Target, the ubiquitin-like protein NEDD8: MLIKVKTLTGKEIEIDIEPTDKVDRIKERVEEKEGIPPQQQRLIFSGKQMNDDKTAADYKVQGGSVLHLVLALRGGDSILTPCV

Starting nanobody: QVQLQESGGGLVQAGGSLTLSCAVSGLTSGLFLIGWFRQAPGKEREFVAAIEVYFGETYYTDSVKGRFTISRDNAKNTVFLQMNSLKPEDTAVYYCAAGKITEDMDYDRAGDYDYWGQGTQVTVSS

Here is the predicted structure of the unmutated complex.
Amino acid sequence: MLIKVKTLTGKEIEIDIEPTDKVDRIKERVEEKEGIPPQQQRLIFSGKQMNDDKTAADYKVQGGSVLHLVLALRGGDSILTPCV
Amino acid sequence: QVQLQESGGGLVQAGGSLTLSCAVSGLTSGLFLIGWFRQAPGKEREFVAAIEVYFGETYYTDSVKGRFTISRDNAKNTVFLQMNSLKPEDTAVYYCAAGKITEDMDYDRAGDYDYWGQGTQVTVSS
């Protein structure tokens, strides 16, 4: 199924995944397209951070879903300055 | 330390409009939801709307869809709730809340929000 990954700059990339794919596999596909290592990626869907060990189906990701990509410089930390 | 201050409540006739504001300060790092909850006398606090402040994704409870709009103004560090076509059933104290986005966050659960404002009264007369 085709999904979109949207970055803070508004860039959208399209990736093909299976419902059984783990989130860490999704991050690998993002790396293939964008060159961002998976450990620097945080994926957000439906207001929730996605866990690497869960699958796309666990979050009810469907064809046409939009995941948001946030970059982290260190494990667990976000570099984002909160905007309102 | 995180602080939230609501304003804009008041008395309005049914069918009217109000805009609520939530001034947000003290957020440092991380991803946050800013949510509006409301509590009528004798009832539990219920979810109204939320916005993810960085990407701008919005969420609404069904009873307000099409009537309420949540938005943000990053320059003012303020989140707004535009309330149109108000009904007497919308009468409540409206609370602004902030919660960090985690793996366990549900945007419609008050218990998942860490910081709360004092509330602003909205009264809709028939």

The site is the face of NEDD8's sheet that carries hydrophobic Ile44 and Val70, with Leu8 and His68 alongside. The stretch from Ser46 to Asn51 forms a polar edge. The starting nanobody covers the hydrophobic patch with Leu31 of CDR1, Tyr54 and Phe55 of CDR2, and Ile101 of CDR3. Its Tyr59 and much of CDR3 follow the edge, while parts of CDR1, CDR2 and the framework meet the target's C-terminal tail. Numbering is sequential along each chain, not by an antibody scheme. Nothing here has been assayed: all structures and effects on binding are model predictions.

The first trial is V53F/F55R/E103L, which is predicted to behave as a severely compromised binder. It has no reliable pose. In the starting design, Val53 rests against the target's tail, Phe55 covers the target's Leu8, His68 and Val70, and Glu103 hydrogen-bonds to the target's Asn51. A charge on the hydrophobic patch and the loss of a polar partner are both plausible costs, but the edits cannot be separated.

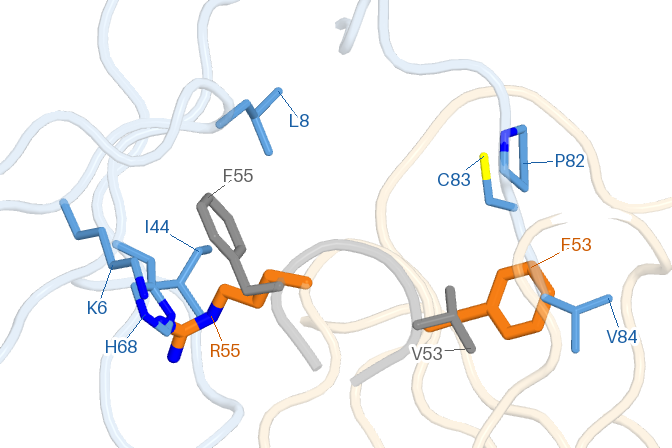
F55R and V53F, overlaid on the earlier pose near target Leu8, His68 and Val84, with old side chains gray, new ones orange and target residues blue. These views use one predicted model apiece and draw its polar contacts as dashes; only those that persist from model to model count as bonds in the text.

In the T102I variant, the modelled bond with the target is weaker than in the current lead, still the starting design. This CDR3 position makes a backbone-to-backbone hydrogen bond with the target's Gln49, and isoleucine keeps it. The contacts therefore do not explain the loss, though a wholly nonpolar side chain may sit poorly at this polar edge.

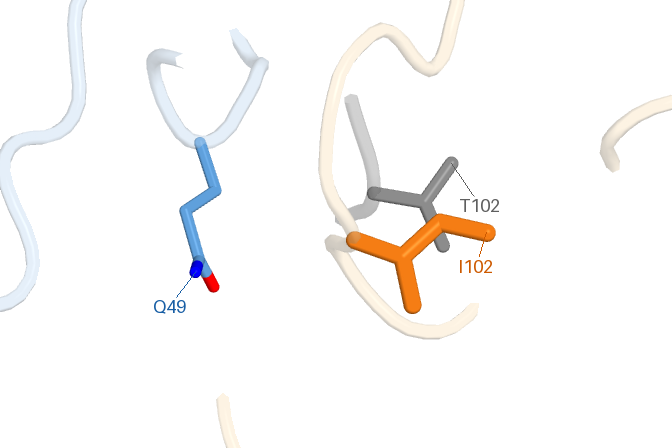
T102I beside target Gln49.

Due to G30P/L33Y/T102I, the predicted interaction is badly undermined. No binding mode emerges clearly. In CDR1, Gly30 only grazes the target's tail and Leu33 only grazes its Gly47. Proline could restrict the loop and tyrosine could crowd the edge, but the variant also carries the already unfavorable T102I.

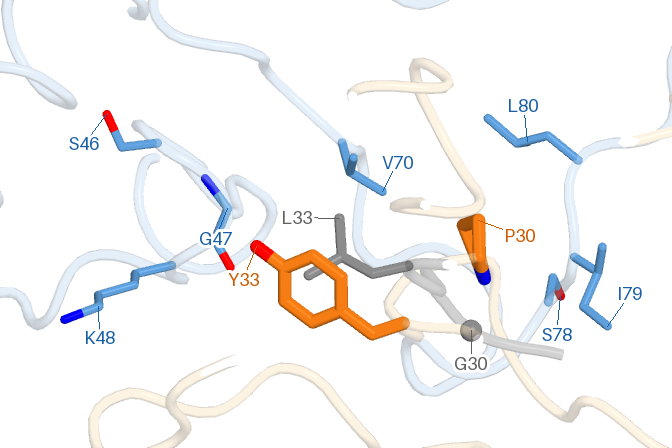
L33Y and G30P with target Gly47 and Leu80.

In the S29D/T102S/E103Y variant, computed recognition of the target is poorer than in the current lead. Asp29 leans more fully on the target's Leu80, and Ser102 preserves the backbone bond. Tyr103 reaches the target's Met50 and trades the hydrogen bond with Asn51 for one with Gln49, while framework Asn74 leaves the tail. The added contacts bring no net benefit.

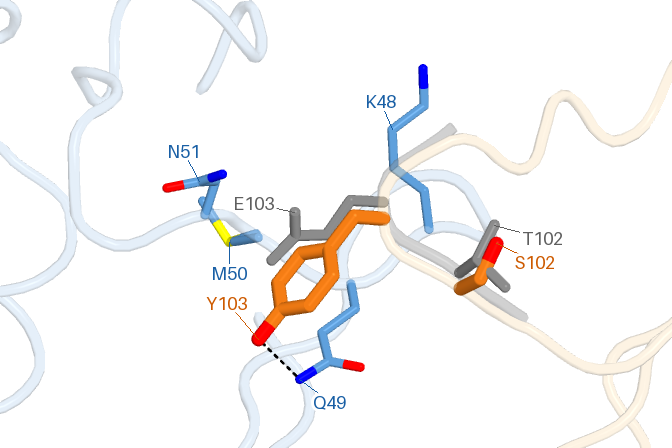
E103Y and T102S along target Gln49, Met50 and Asn51.

With F55W, the binder is expected to hold the target about as firmly as the current lead does. Tryptophan keeps the contacts with the target's Leu8, His68 and Val70 and extends to Ile44. Elsewhere, the binder's Glu52 gains a hydrogen bond to the Gly47 backbone, and Tyr54 gains tail contacts as Asn74 loses its own. The patch appears to accept a larger ring without rewarding it, and Phe55 stays.

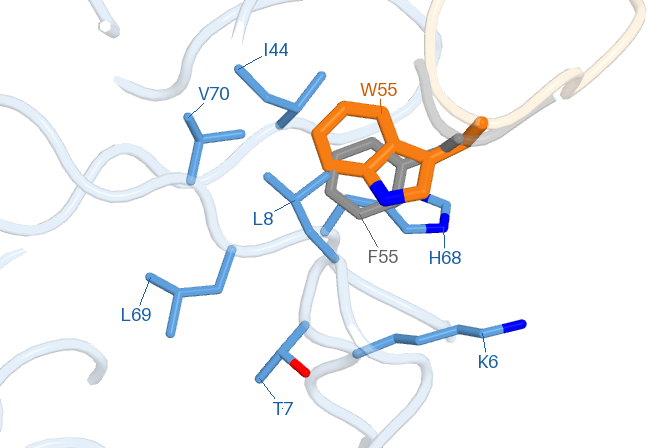
F55W among target Leu8, Ile44, His68 and Val70.

Variant L33S/F55S behaves in the model as a compromised binder. Ser33 has no lasting contact, and Ser55 retains the target's His68 but gives up Leu8 and Val70. The pose shifts, with the binder's Tyr54 moving off Leu8 toward Ile44 and His68. Serine is probably too small and polar to replace the ring at 55, although L33S may contribute.

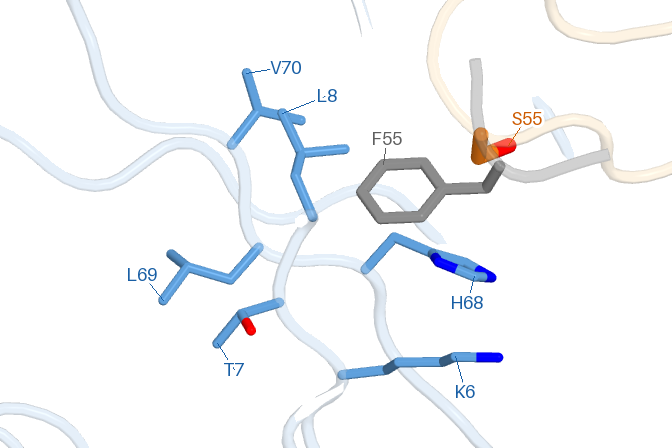
F55S facing target Leu8, His68 and Val70.

In the Y107T variant, the predicted bond with the target is far weaker than in the current lead. Tyr107 of CDR3 lies against the target's Ser46, and with threonine the complex cannot be placed reliably. A broad ring may be needed to reach this turn, or to support CDR3 in its binding shape.

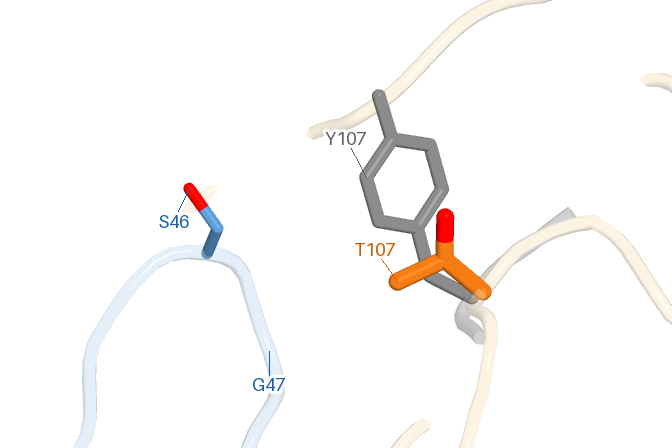
Y107T near target Ser46 and Gly47.

Due to L27H/E57R/I101P, the computed interaction is severely undermined. The pose becomes uncertain. In the current lead, Leu27 brushes the target's tail, Glu57 lies against its His68, and Ile101 bridges its Ile44, Lys48 and Gln49. Proline would shorten that bridge and constrain CDR3, while arginine reverses the charge beside His68. Any of the edits could be responsible.

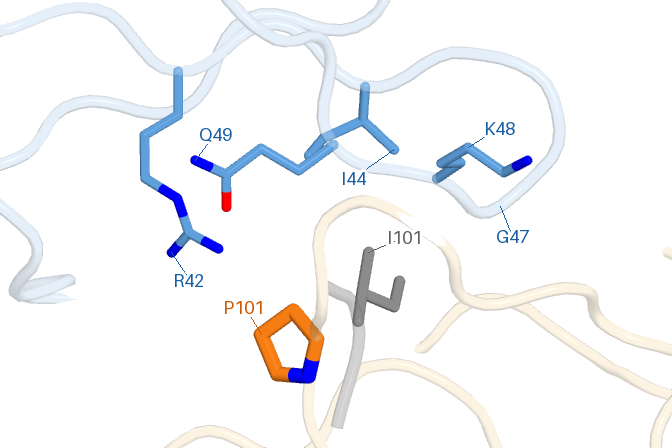
I101P, overlaid on the earlier pose near target Ile44, Lys48 and Gln49.

In the L33N/T102N/R109S variant, predicted recognition of the target is improved over the current lead. Where Leu33 merely grazed the target's Gly47, Asn33 hydrogen-bonds to its backbone. Glycine leaves the main chain accessible, which suits a short amide. Asn102 keeps the backbone bond to Gln49, and position 109 has no stable target contact before or after. The new bond is an attractive explanation, but L33N is not tested alone. All three edits are carried forward.

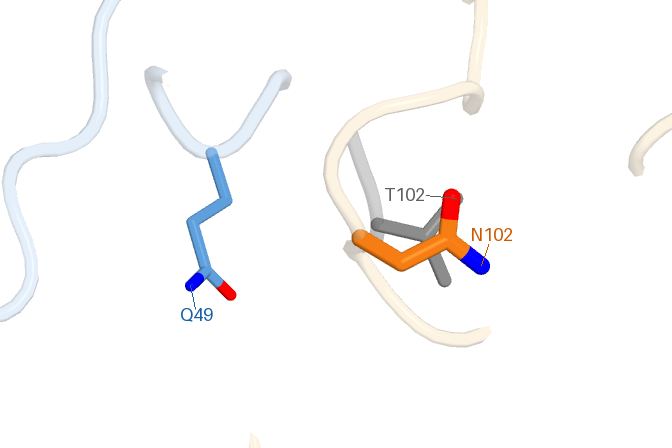
T102N beside target Gln49.

With N102S/E103H, the binder is expected to hold the target less firmly than the new lead does. Ser102 keeps the backbone bond, and His103 still hydrogen-bonds to the target's Asn51 while adding contact with Met50. The binder's Ile101, however, loses touch with Gln49. That loss or the removal of glutamate's charge may matter; keeping the hydrogen bonds is evidently not enough.

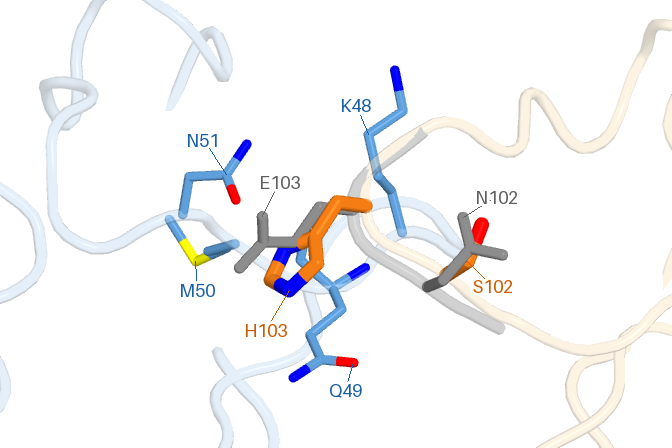
E103H and N102S along target Gln49, Met50 and Asn51.

Variant L31I is predicted to behave as a severely compromised binder. Leu31 sits on the target's Ile44 and Val70, and its isomer yields no dependable pose. Size and hydrophobicity hardly change, so shape is the likely issue: branching next to the backbone may suit the patch or the CDR1 loop less well.

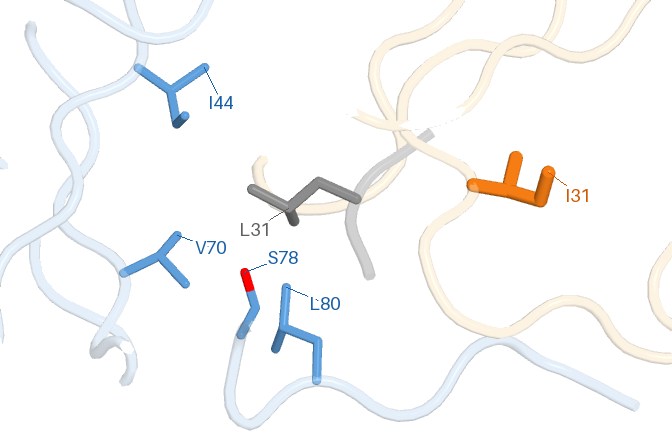
L31I, overlaid on the earlier pose near target Ile44 and Val70.

In the N33R variant, the modelled bond with the target is much weaker than in the current lead. No well-defined complex forms. Arginine can donate hydrogen bonds, but it is probably too long for the space from which Asn33 reaches the target's Gly47 backbone.

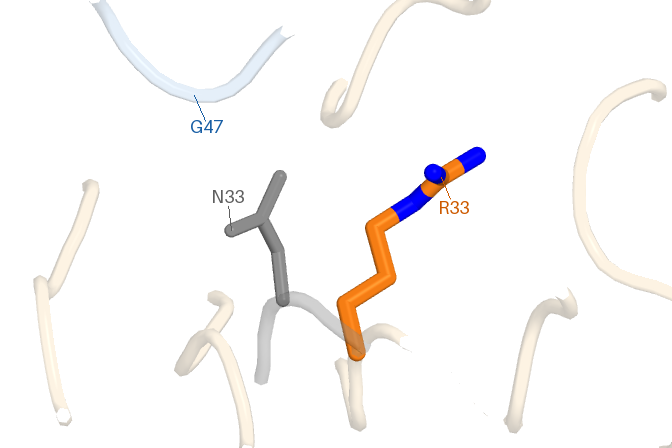
N33R beside target Gly47.

Due to N33S/Y54E, the predicted interaction is badly undermined. Again the pose is unresolved. The edits remove both the amide that bonds to the target's Gly47 and the ring that lies on its Leu8 and Leu80. Serine may be too short to make that bond, but its effect cannot be told from that of Glu54.

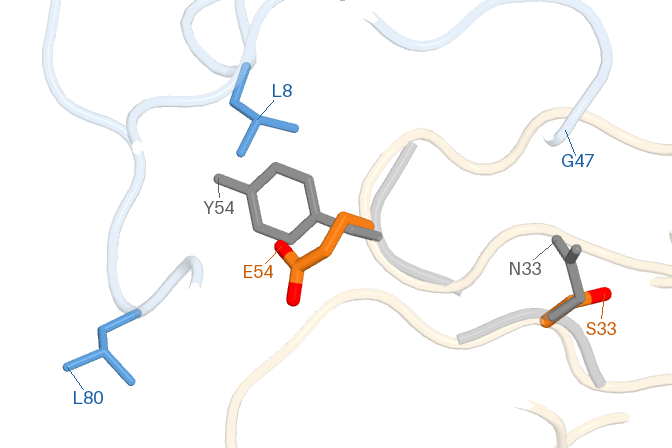
Y54E and N33S with target Leu8, Gly47 and Leu80.

In the E103T/D106E variant, computed recognition is poorer than in the current lead. Thr103 still touches the target's Gln49 and Asn51 but no longer hydrogen-bonds to Asn51. Glu106 maintains the salt bridge that Asp106 makes with the target's Lys48. The lost bond is the visible cost, although a longer acid at 106 may carry its own.

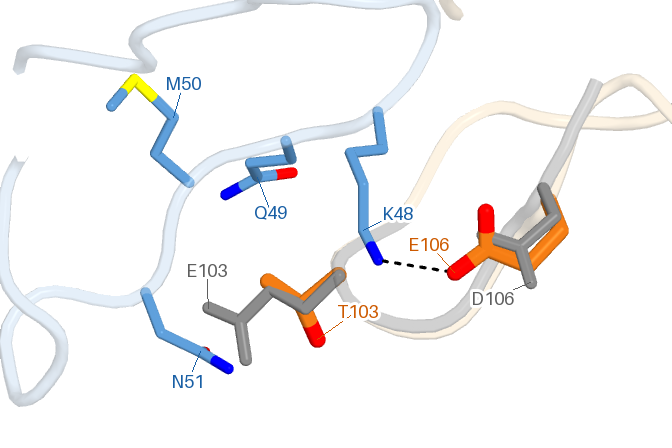
E103T and D106E along target Lys48, Gln49 and Asn51.

With L31V/D104E, the binder is expected to hold the target less firmly. Val31 still meets the target's Ile44 and Val70, and position 104 remains at the fringe of Lys48. The binder's Tyr54 and Phe55 even gain contacts with Pro82 and Thr7, respectively. The contacts do not account for the decline, but valine, like isoleucine, branches next to the backbone and may fit less well than leucine.

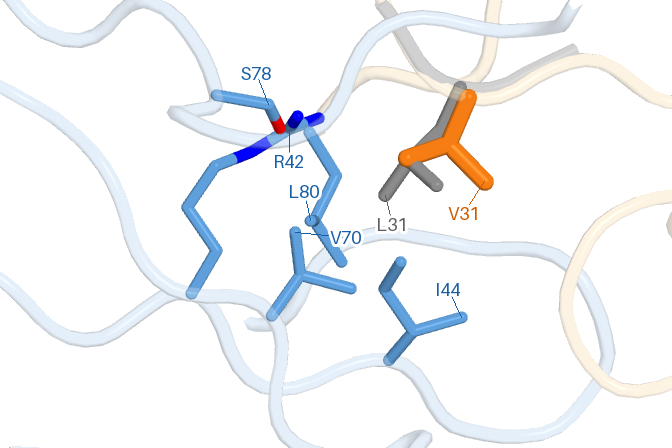
L31V against target Ile44 and Val70.

Variant T28S/Y107S behaves in the model as a severely compromised binder. Position 28 skims the target's Pro82 with either residue, and framework Val24 gains contact with Val84. Ser107, however, keeps only a trace of tyrosine's contact with the target's Ser46. Taken with Y107T, this points to the missing ring as the likely cause.

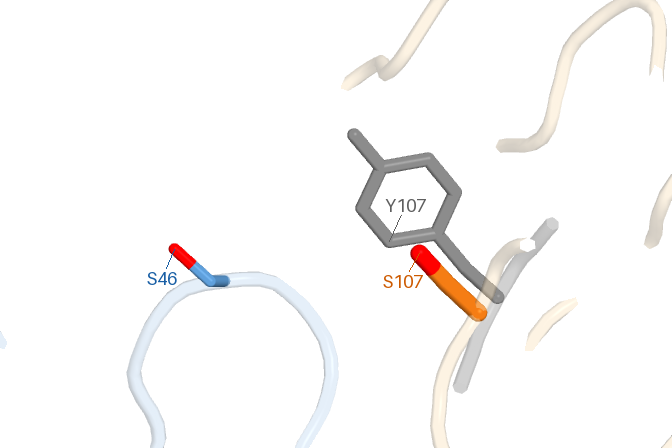
Y107S near target Ser46.

In the Y59W variant, the predicted bond with the target is stronger than in the current lead. Tyr59 of CDR2 lies over the target's Ser46 and Gly47 and hydrogen-bonds to the Gly47 backbone. Tryptophan gives up that bond but covers the same residues. Its broader face probably fits the turn well enough to repay the loss, perhaps helped by Asn33 already bonding to that backbone. Y59W is carried forward.

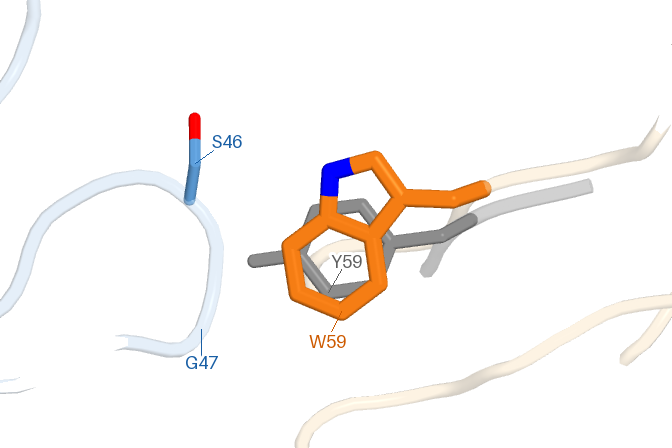
Y59W over target Ser46 and Gly47.

Due to L27N, the computed interaction is severely undermined. The model finds no convincing pose, although Leu27 only brushes the target's Pro82 and Val84. Such light contact does not explain the result. Leucine may instead help hold CDR1 in shape, a hydrophobic role that asparagine would fill poorly.

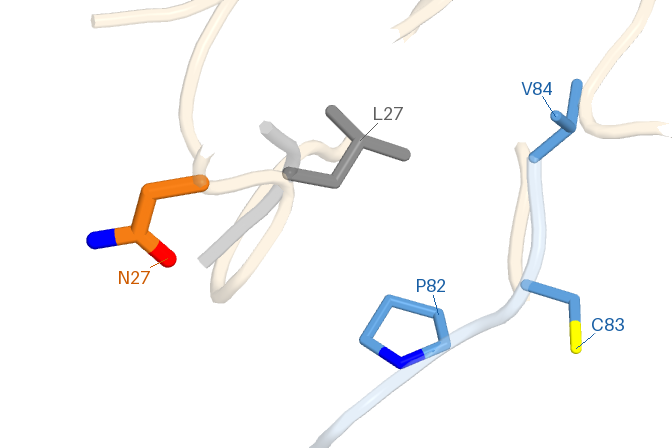
L27N, overlaid on the earlier pose near target Pro82 and Val84.

In the F32Y/Y54D variant, predicted recognition is improved over the current lead. Position 32 has no persistent target contact with either ring. Tyr54 lay on the target's Leu8 and Pro82, whereas Asp54 only grazes Leu8. The contacts do not explain the gain, which could come from loop shape or solvation and belongs to the pair. The ring at 54 is thus dispensable here, and negative charge alone is unlikely to explain the N33S/Y54E result. Both edits are carried forward.

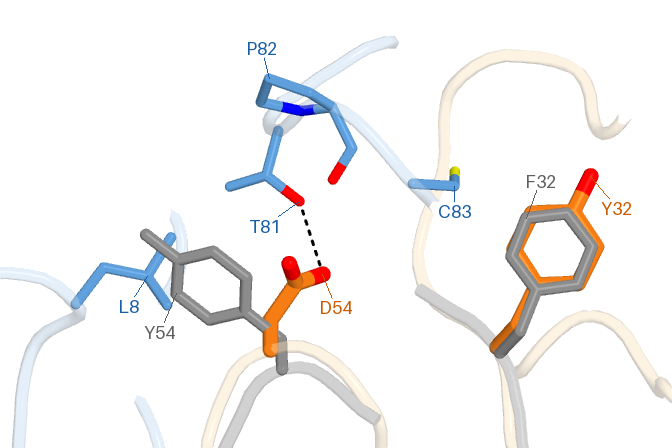
Y54D and F32Y with target Leu8 and Pro82.

The best design overall combines F32Y/L33N/Y54D/Y59W/T102N/R109S. It is predicted to bind far better than the start, with a confidently modelled interface.

Final nanobody: QVQLQESGGGLVQAGGSLTLSCAVSGLTSGLYNIGWFRQAPGKEREFVAAIEVDFGETWYTDSVKGRFTISRDNAKNTVFLQMNSLKPEDTAVYYCAAGKINEDMDYDSAGDYDYWGQGTQVTVSS

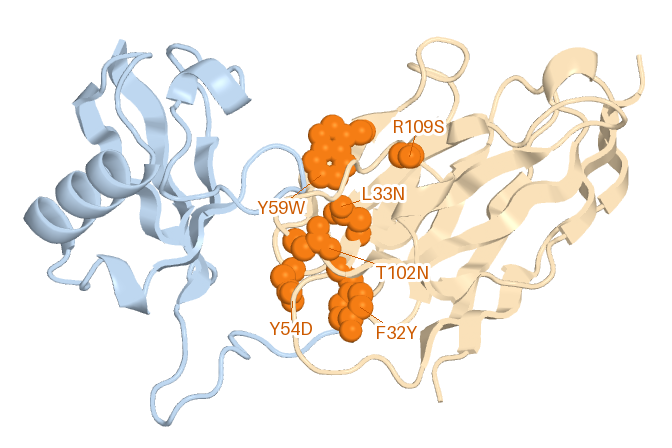
The final complex, with the target pale blue, the binder pale orange and side chains that differ from the start as orange spheres.

On the target's hydrophobic patch, the predictions favor well-fitted nonpolar side chains. Leucine at binder position 31 covers Ile44 and Val70, and an aromatic at 55 covers Leu8, His68 and Val70, with phenylalanine and tryptophan about equal. The binder's Ile101 links the patch to the polar edge, though it is never changed alone.

At the target's Ser46 and Gly47 turn, they favor broad rings, Trp59 and Tyr107, together with a short amide, Asn33, directed at the backbone. Further along, the best design has Asn102 pairing backbones with the target's Gln49, Glu103 hydrogen-bonding to Asn51 and Asp106 forming a salt bridge with Lys48. The evidence for these polar choices comes mostly from combined edits. Extensive contact with the target's tail seems unnecessary, since it dwindles to little more than the binder's Ser29 against Ile79.

The predictions argue against isoleucine and probably valine at binder position 31, arginine at 33, isoleucine at 102, small side chains at 107 and probably at 55, and asparagine in place of Leu27. Added contacts alone are a poor guide on this target, where fit and perhaps the shape of the binder's loops appear to count for more.